Student: The target is small nuclear ribonucleoprotein Sm D2 from Digenea: MNKCLVLINCRNNKKLLARVKAFDRHCNMVLENVKEMWTEVPRPGKGKKKSKPVNKDRFISKLFLRGDSVILVLRNPLATAAAPPRP

The starting nanobody, numbered sequentially along its chain, is: QVQLVESGGGLVQPGGSLRLSCAASGFTFSSYDMGWFRQDPGKEREFVAALNSDGSLAAYADSVKGRFTISRDNAKNTLYLQMNNPKPEDTAVYYCARFRDLYSIDDSSEYDYWGQGTQVTVSS

Modelled complex:
């Protein structure tokens, strides 16, 4: 019943779309069904053409997130967007 | 070196209770998230519960939620699993494990040190 869809911006430039199962007063969290999203810029090798940034994601089923890694928590991200959110 | 030693297993009746202990040594116990897993012979290890380093947050497998409680005493370097209202399907070898500080707390491959296990048998 306390499942809440959130979008979390983390200090390591990753975003987490997840359900919050629990949290404490220090914003440490138990997250479930986590979609972790980030962007990579591949470094070219010798003689290789430069690559454009690539969006990456992965699924994490259960995660402890430390509160000191969190920049911002957006509750109900689909309901708060005036325009489609970035991926 | 890093050692995890489980104890407290044994035979328990349905409706009873049992508390497992895991004594940790060779590392700074209070800095690590920890977990309990269990395994039947010939099967994969199954996640039971995990607890963060200061004991403030726990996660449980659906099959044990509401019946088992994970806890820790960082002053005694000990992790616990309180097993209330055990069922025959809880019969297994129970393992204490140290989380490798990665991501997925219910994935056994994310844990780097394991105890020898303690047998729990729930008679019917």

Tutor: All structures and outcomes here are computed predictions, and none is confirmed by experiment.

Student: The binder's Ser56, in CDR2, hydrogen-bonds to the target's Asp24. Where is S56R predicted to land relative to the starting design?

Tutor: On par, so the start remains our baseline. The hydrogen bond is lost, and the arginine sits near the target's like-charged Arg25. Both sound unfavorable, so the contacts don't explain the tie.

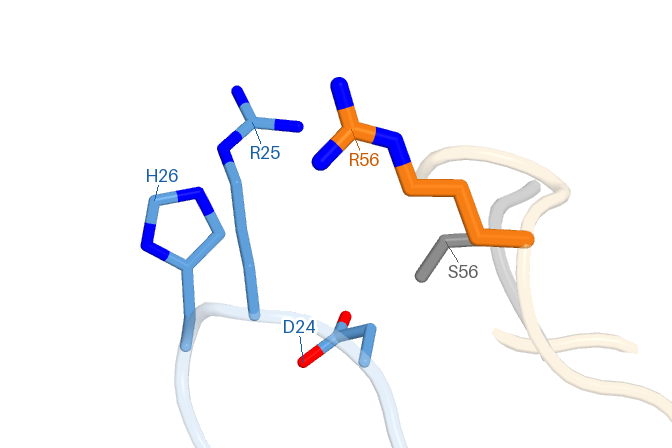
S56R near the target's Asp24, Arg25 and His26, with the old side chain gray, the new one orange and target residues blue. Dashes in these pictures mark polar contacts in a single prediction; the discussion ignores those that don't recur across predictions.

Student: Tyr103, in CDR3, hydrogen-bonds to the target's Lys14 and rests against Glu36, Arg58 and Ile60. Y103E: keep or toss?

Tutor: Keep; predicted binding improves, making this the baseline. The glutamate retains the Ile60 contact and forms a salt bridge with Arg58. In this setting, that pairing seems to outweigh losing the Lys14 bond and approaching the negative Glu36.

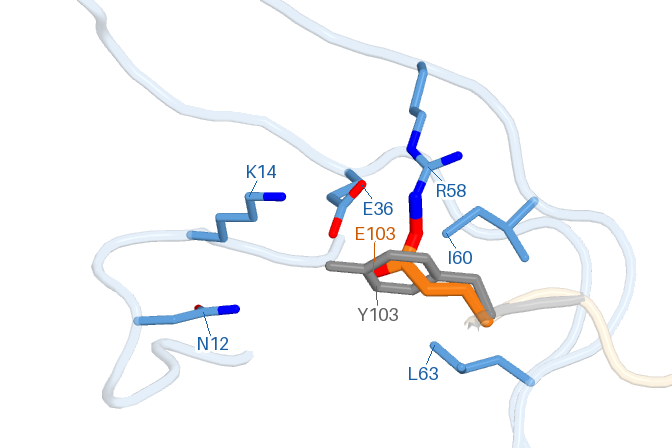
Y103E with the target's Lys14, Glu36, Arg58 and Ile60.

Student: Ala50, in CDR2, lies against the target's Phe64. Might A50Y be expected to bind more poorly?

Tutor: Yes, far more poorly. The mutant has no reliable predicted placement on the target, so there are no new contacts to read. A methyl group fits beside Phe64, and a whole aromatic ring probably lacks room.

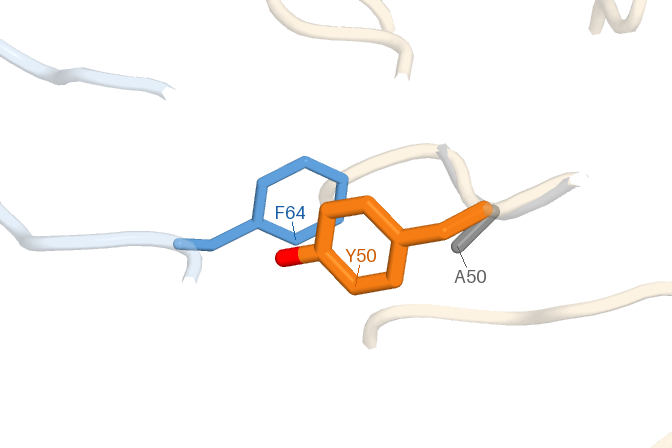
A50Y overlaid on the baseline's pose, beside the target's Phe64.

Student: Asp33, in CDR1, also touches the target's Phe64. How does D33G change predicted binding?

Tutor: It erodes it severely, leaving the binding arrangement uncertain. Glycine removes the side chain that meets Phe64 and makes the backbone more flexible, and either could be responsible.

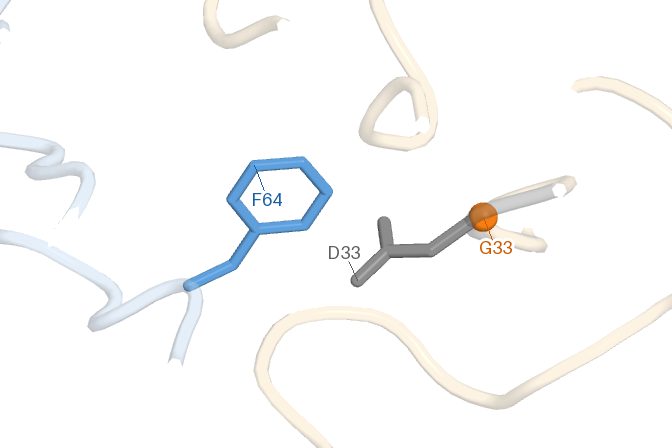
D33G superimposed on the baseline's pose, with the target's Phe64.

Student: Ala58, in CDR2, only grazes the target's Val30 and Phe64. Does A58Y strengthen binding in the model?

Tutor: No, modelled binding gets weaker. The tyrosine makes the same faint contacts, while the binder's Ala59 loses touch with Phe64. The added bulk seems to disturb its neighbor without gaining anything.

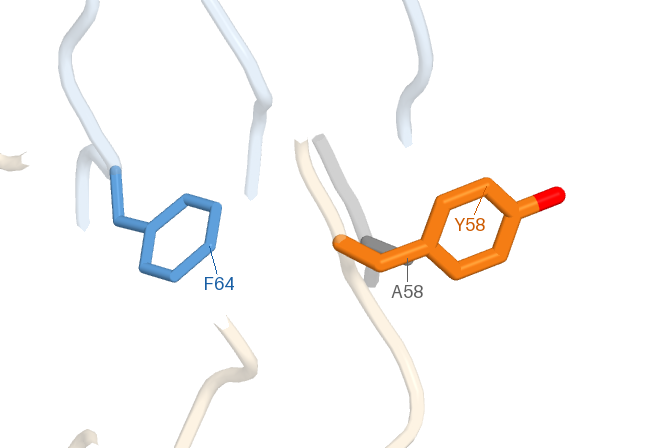
A58Y and the target's Phe64.

Student: Alongside that lightly engaged Ala58, consider Asp106 in CDR3, which hydrogen-bonds to the target's Ser61 and leans on Lys62. If we make A58S+D106E, do we lose predicted affinity?

Tutor: Yes, it falls. The serine remains marginal, while the glutamate keeps both contacts and adds a salt bridge to Lys62. However, the binder's Ile105 loses its contact with the target's Leu63. That may outweigh the new charge pair, but neither mutation can be blamed individually.

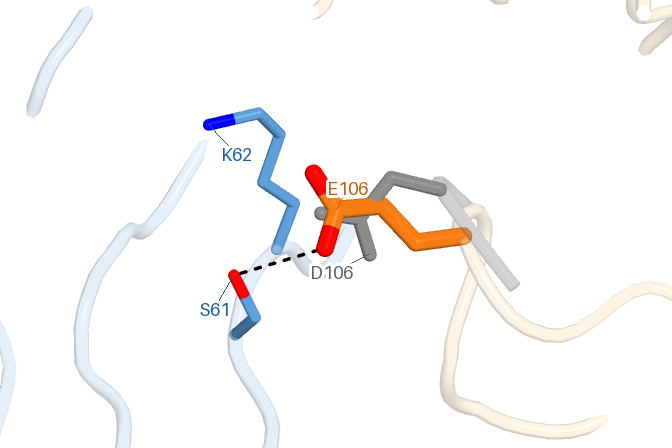
D106E beside the target's Ser61 and Lys62.

Student: Ile105, in CDR3, nestles against the target's Lys62, Leu63 and Phe64, with a backbone-to-backbone hydrogen bond to Lys62. Where does I105R land against the baseline?

Tutor: Far below it in predicted binding, with no trustworthy docked structure. Arginine brings a long, positive side chain to a largely hydrophobic patch beside a lysine, which probably spoils the fit.

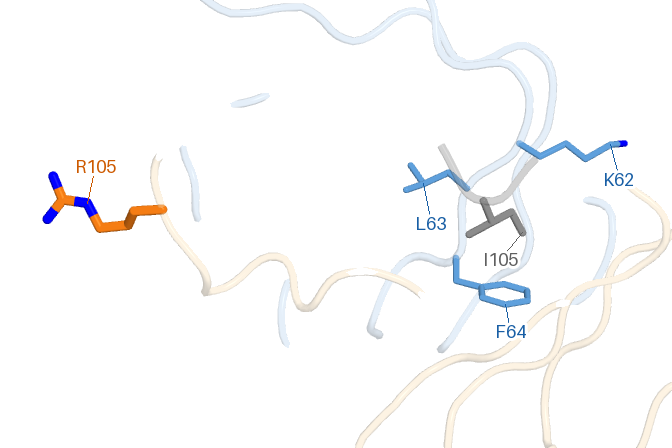
I105R laid over the baseline's pose, with the target's Lys62, Leu63 and Phe64.

Student: The binder's Glu103 pairs with the target's Arg58, touches Ile60 and sits near Glu36. Keep or toss E103M?

Tutor: Toss; computed binding worsens. Methionine lies along Arg58 but cannot form a salt bridge, and the Ile60 contact disappears. Escaping Glu36's negative charge apparently doesn't compensate.

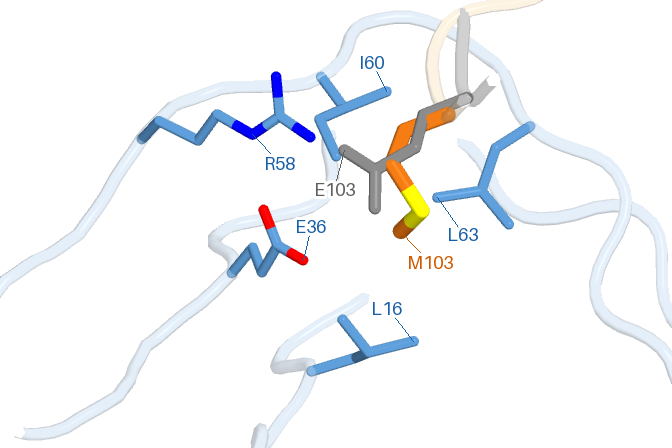
E103M among the target's Glu36, Arg58, Ile60 and Leu63.

Student: Leu57, in CDR2, fits against the target's strand residues Ala22, Phe23, Asn28, Met29 and Val30. Should we expect poorer binding from L57Y?

Tutor: Yes, much poorer, and the prediction cannot settle on a dependable complex. The site seems shaped for a branched hydrophobic side chain, with too little space for a rigid ring tipped by a hydroxyl.

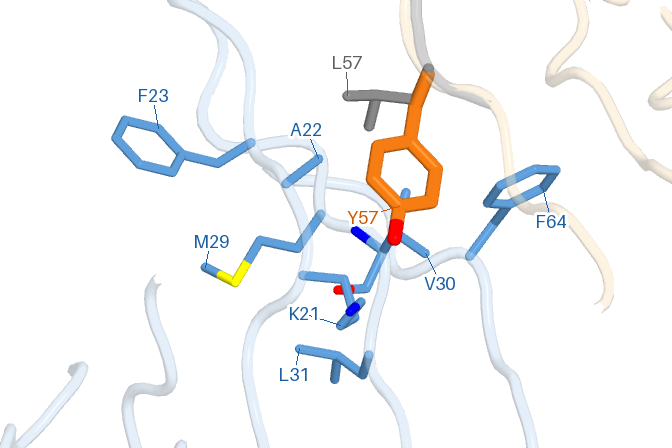
L57Y mapped onto the baseline's pose, near the target's Ala22, Phe23, Met29 and Val30.

Student: Ser104, in CDR3, just brushes the target's Ile60 and Lys62. Briefly, what does S104D do to binding?

Tutor: It is predicted to weaken it. The aspartate contacts the target's Ile60 and Ser61 and hydrogen-bonds to the backbone of Ser61 and Lys62. The binder's Asp54 also no longer crowds the target's like-charged Asp24. But Ile105 again loses the target's Leu63, so the new bonds may come at the expense of hydrophobic fit.

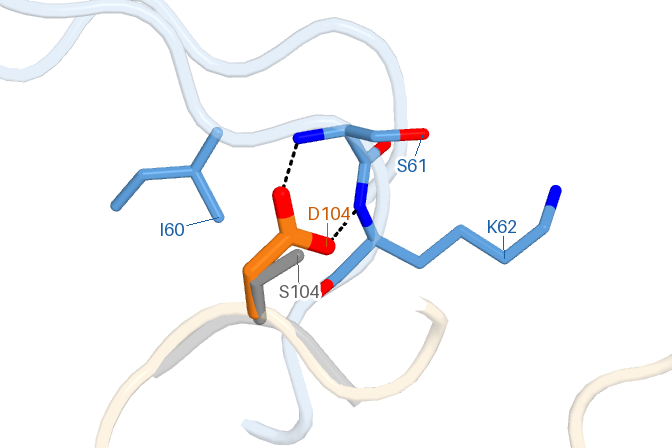
S104D with the target's Ile60, Ser61 and Lys62.

Student: Neither Ser53 in CDR2 nor Phe99 in CDR3 touches the target consistently. Does S53Y+F99L strengthen predicted binding?

Tutor: Yes, and it becomes the baseline. Tyr53 hydrogen-bonds to the target's Asn28 and lies against both it and the loop residue Arg66, while Leu99 only skims Phe64. Arg66 also gains a hydrogen bond to the backbone of the binder's Ser31 and a salt bridge with its Asp33. Elsewhere, the binder's Ala59 leaves the target's Phe64, and Glu103 is no longer close to the target's Glu36. The Arg66 network plausibly helps, though this mutant can't divide the credit between the mutations.

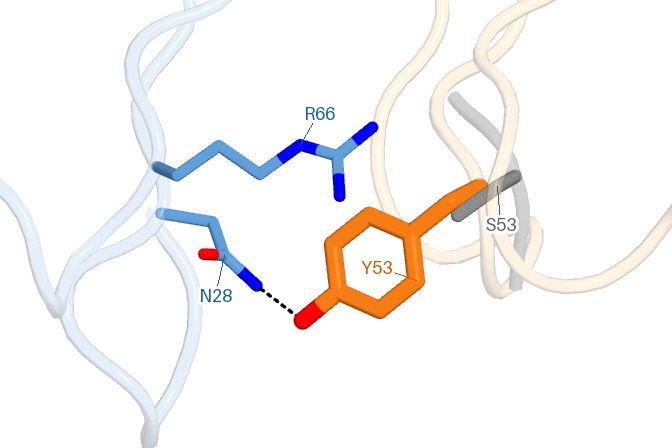
S53Y next to the target's Asn28 and Arg66.

Student: The binder's Leu57 still sits against the target's Ala22, Phe23 and Asn28 through Val30. Do we lose affinity with L57F?

Tutor: Yes, predicted affinity drops. The ring keeps those contacts and also reaches Asp24 and Phe64, which the binder's Ala59 touches again. Yet the binder's Asp33 loses its salt bridge to Arg66, Ser56 its bond to Asp24, and Asp106 its contact with Lys62. The larger side chain probably shifts the binder out of position.

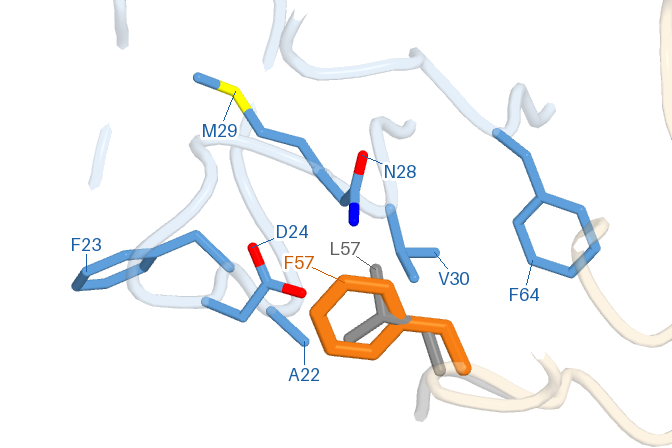
L57F with the target's Ala22, Phe23, Asp24, Asn28, Met29, Val30 and Phe64.

Student: Glu103 now has just its salt bridge to the target's Arg58. How does the reversion E103Y compare with the baseline?

Tutor: About level in the predictions, so glutamate stays. The tyrosine only lightly touches the target's Arg58, Lys62 and Leu63. Glutamate's earlier advantage seems to depend on the rest of the binder, and these contacts don't show why.

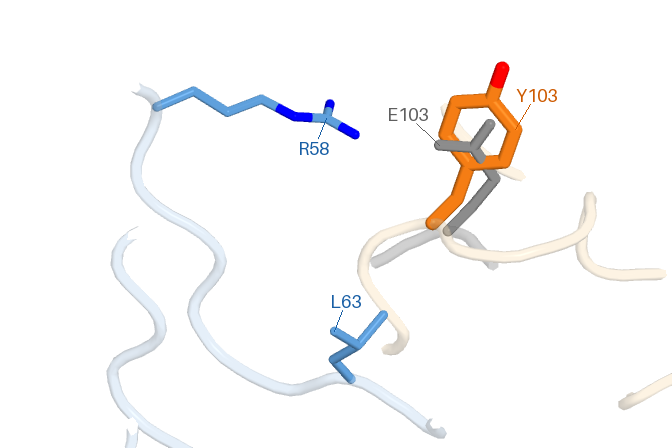
E103Y near the target's Arg58 and Leu63.

Student: Back to the binder's Leu57, on the patch around the target's Phe23 and Val30. Is L57P one to keep or toss?

Tutor: Toss; predicted binding is far worse, and no convincing bound arrangement emerges. Proline has less reach, constrains the backbone and lacks an amide hydrogen, so it may both underfill the site and distort CDR2.

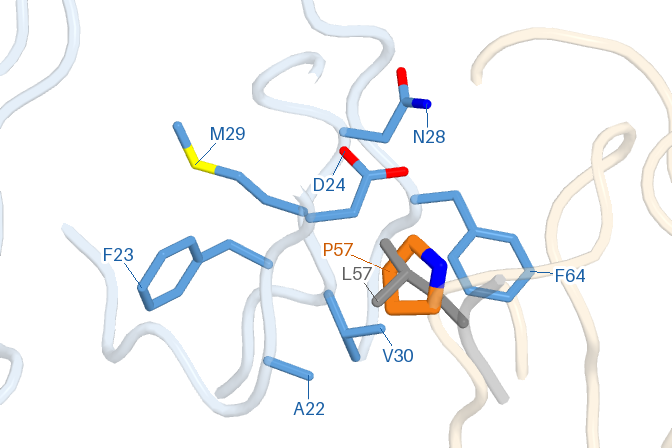
L57P set on the baseline's pose, with the target's Ala22, Phe23, Asn28, Met29 and Val30.

Student: The binder's Tyr53 hydrogen-bonds to the target's Asn28 and rests on it and Arg66. Might Y53Q bind more poorly?

Tutor: Yes, poorer binding is expected. Glutamine hardly reaches Arg66 and loses Asn28, and the binder's Ser31 and Asp33 lose their bonds to Arg66 too. Since Leu99 is unchanged, this suggests the tyrosine itself matters, perhaps by holding the arginine in place with its flat ring.

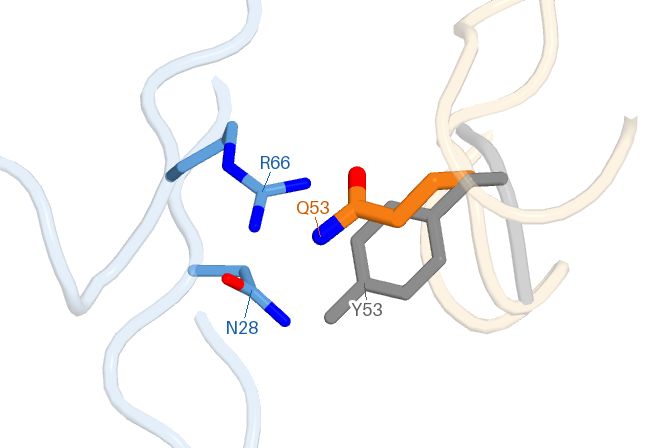
Y53Q beside the target's Asn28 and Arg66.

Student: Leu102, in CDR3, makes glancing contact with the target's Leu63 through Arg66 and with Ser69. What is the expected effect of L102G?

Tutor: It boosts predicted binding and becomes the baseline. Glycine retains only a faint touch on Leu63, so new contacts don't explain the gain. Shedding a poorly seated side chain, or freeing the backbone, may let CDR3 settle better.

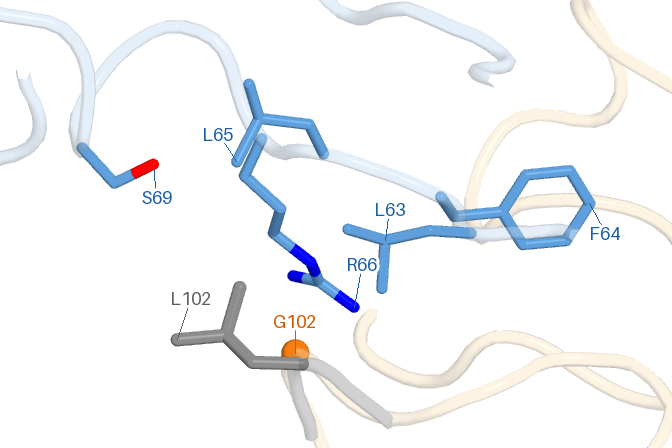
L102G with the target's Leu63, Phe64, Leu65, Arg66 and Ser69.

Student: Ser31, in CDR1, hydrogen-bonds through its backbone to the target's Arg66. Does S31D strengthen binding?

Tutor: No, computed binding stays about the same, and the baseline is unchanged. Aspartate keeps that bond without adding a salt bridge. The side chain probably matters little because the backbone makes the contact.

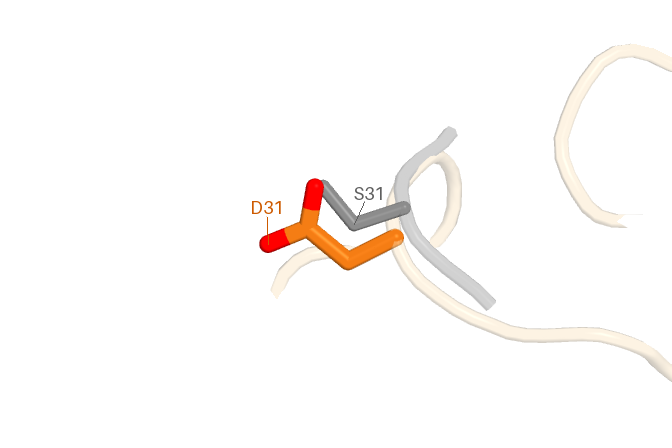
S31D, with no target residue close enough to be drawn.

Student: Asp54, in CDR2, sits close to the target's Asp24, another negative charge. If we make D54S, do we lose affinity?

Tutor: No, we are predicted to gain it, so this mutation is carried forward. Serine lightly touches the target's Asp24 and Asn28, and removing the repulsion is the likely benefit. Meanwhile, the backbone of the binder's Gly102 gains a hydrogen bond to the target's Arg58, and Asp106 loses contact with Lys62.

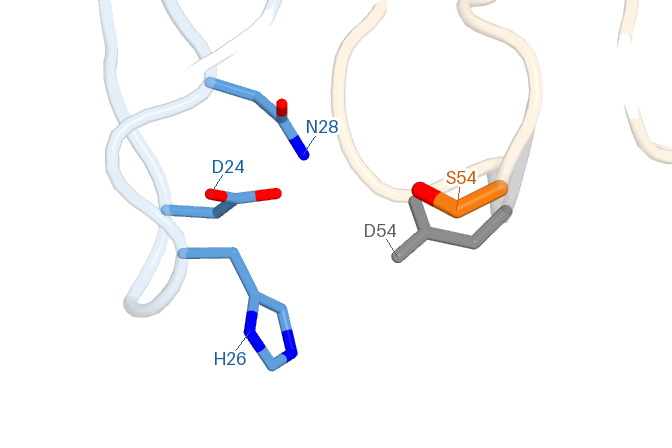
D54S near the target's Asp24, His26 and Asn28.

Student: Which design comes out best overall?

Tutor: The one carrying S53Y+D54S+F99L+L102G+Y103E. It is predicted to bind far better than the start, with a confidently modelled interface. Its sequence is: QVQLVESGGGLVQPGGSLRLSCAASGFTFSSYDMGWFRQDPGKEREFVAALNYSGSLAAYADSVKGRFTISRDNAKNTLYLQMNNPKPEDTAVYYCARLRDGESIDDSSEYDYWGQGTQVTVSS

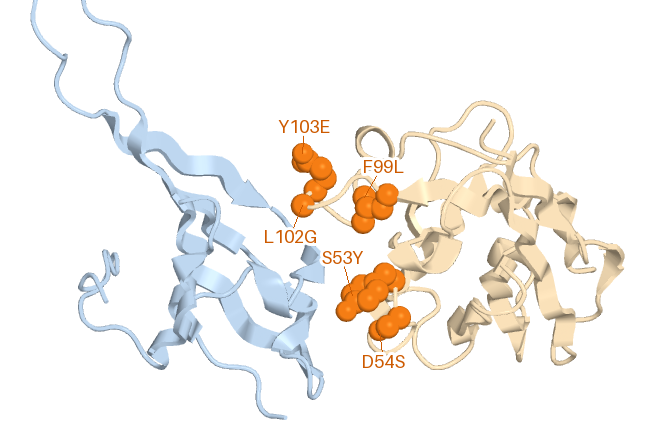
The whole final complex, with the target pale blue, the binder pale orange and side chains that differ from the start as orange spheres.

Student: So what does this target want from a binder?

Tutor: The predictions favor closely fitted hydrophobic side chains on its strands. The binder's Leu57 covers the patch around the target's Phe23 and Val30, while Ile105 covers Lys62 through Phe64 and bonds to the backbone of Lys62. The target's Phe64 is also surrounded by the binder's Asp33, Asn52 and a small Ala50.

Around that core, they favor partners for the target's arginines. Arg66 meets the binder's Tyr53 ring, the Ser31 backbone, and salt bridges from Asp33 and Asp101. Arg58 meets the binder's Gly102 backbone and Glu103, although tyrosine at 103 does about as well in one setting. Near the target's Asp24, a neutral serine at binder position 54 is preferred to aspartate.

They disfavor aromatic rings at binder positions 50, 57 and 58, proline at 57, glycine at 33 and arginine at 105. Extra contacts alone are no guarantee: the mutants that add polar bonds at 104 or 106 lose Ile105's hold on the target's Leu63 and are predicted to bind more weakly.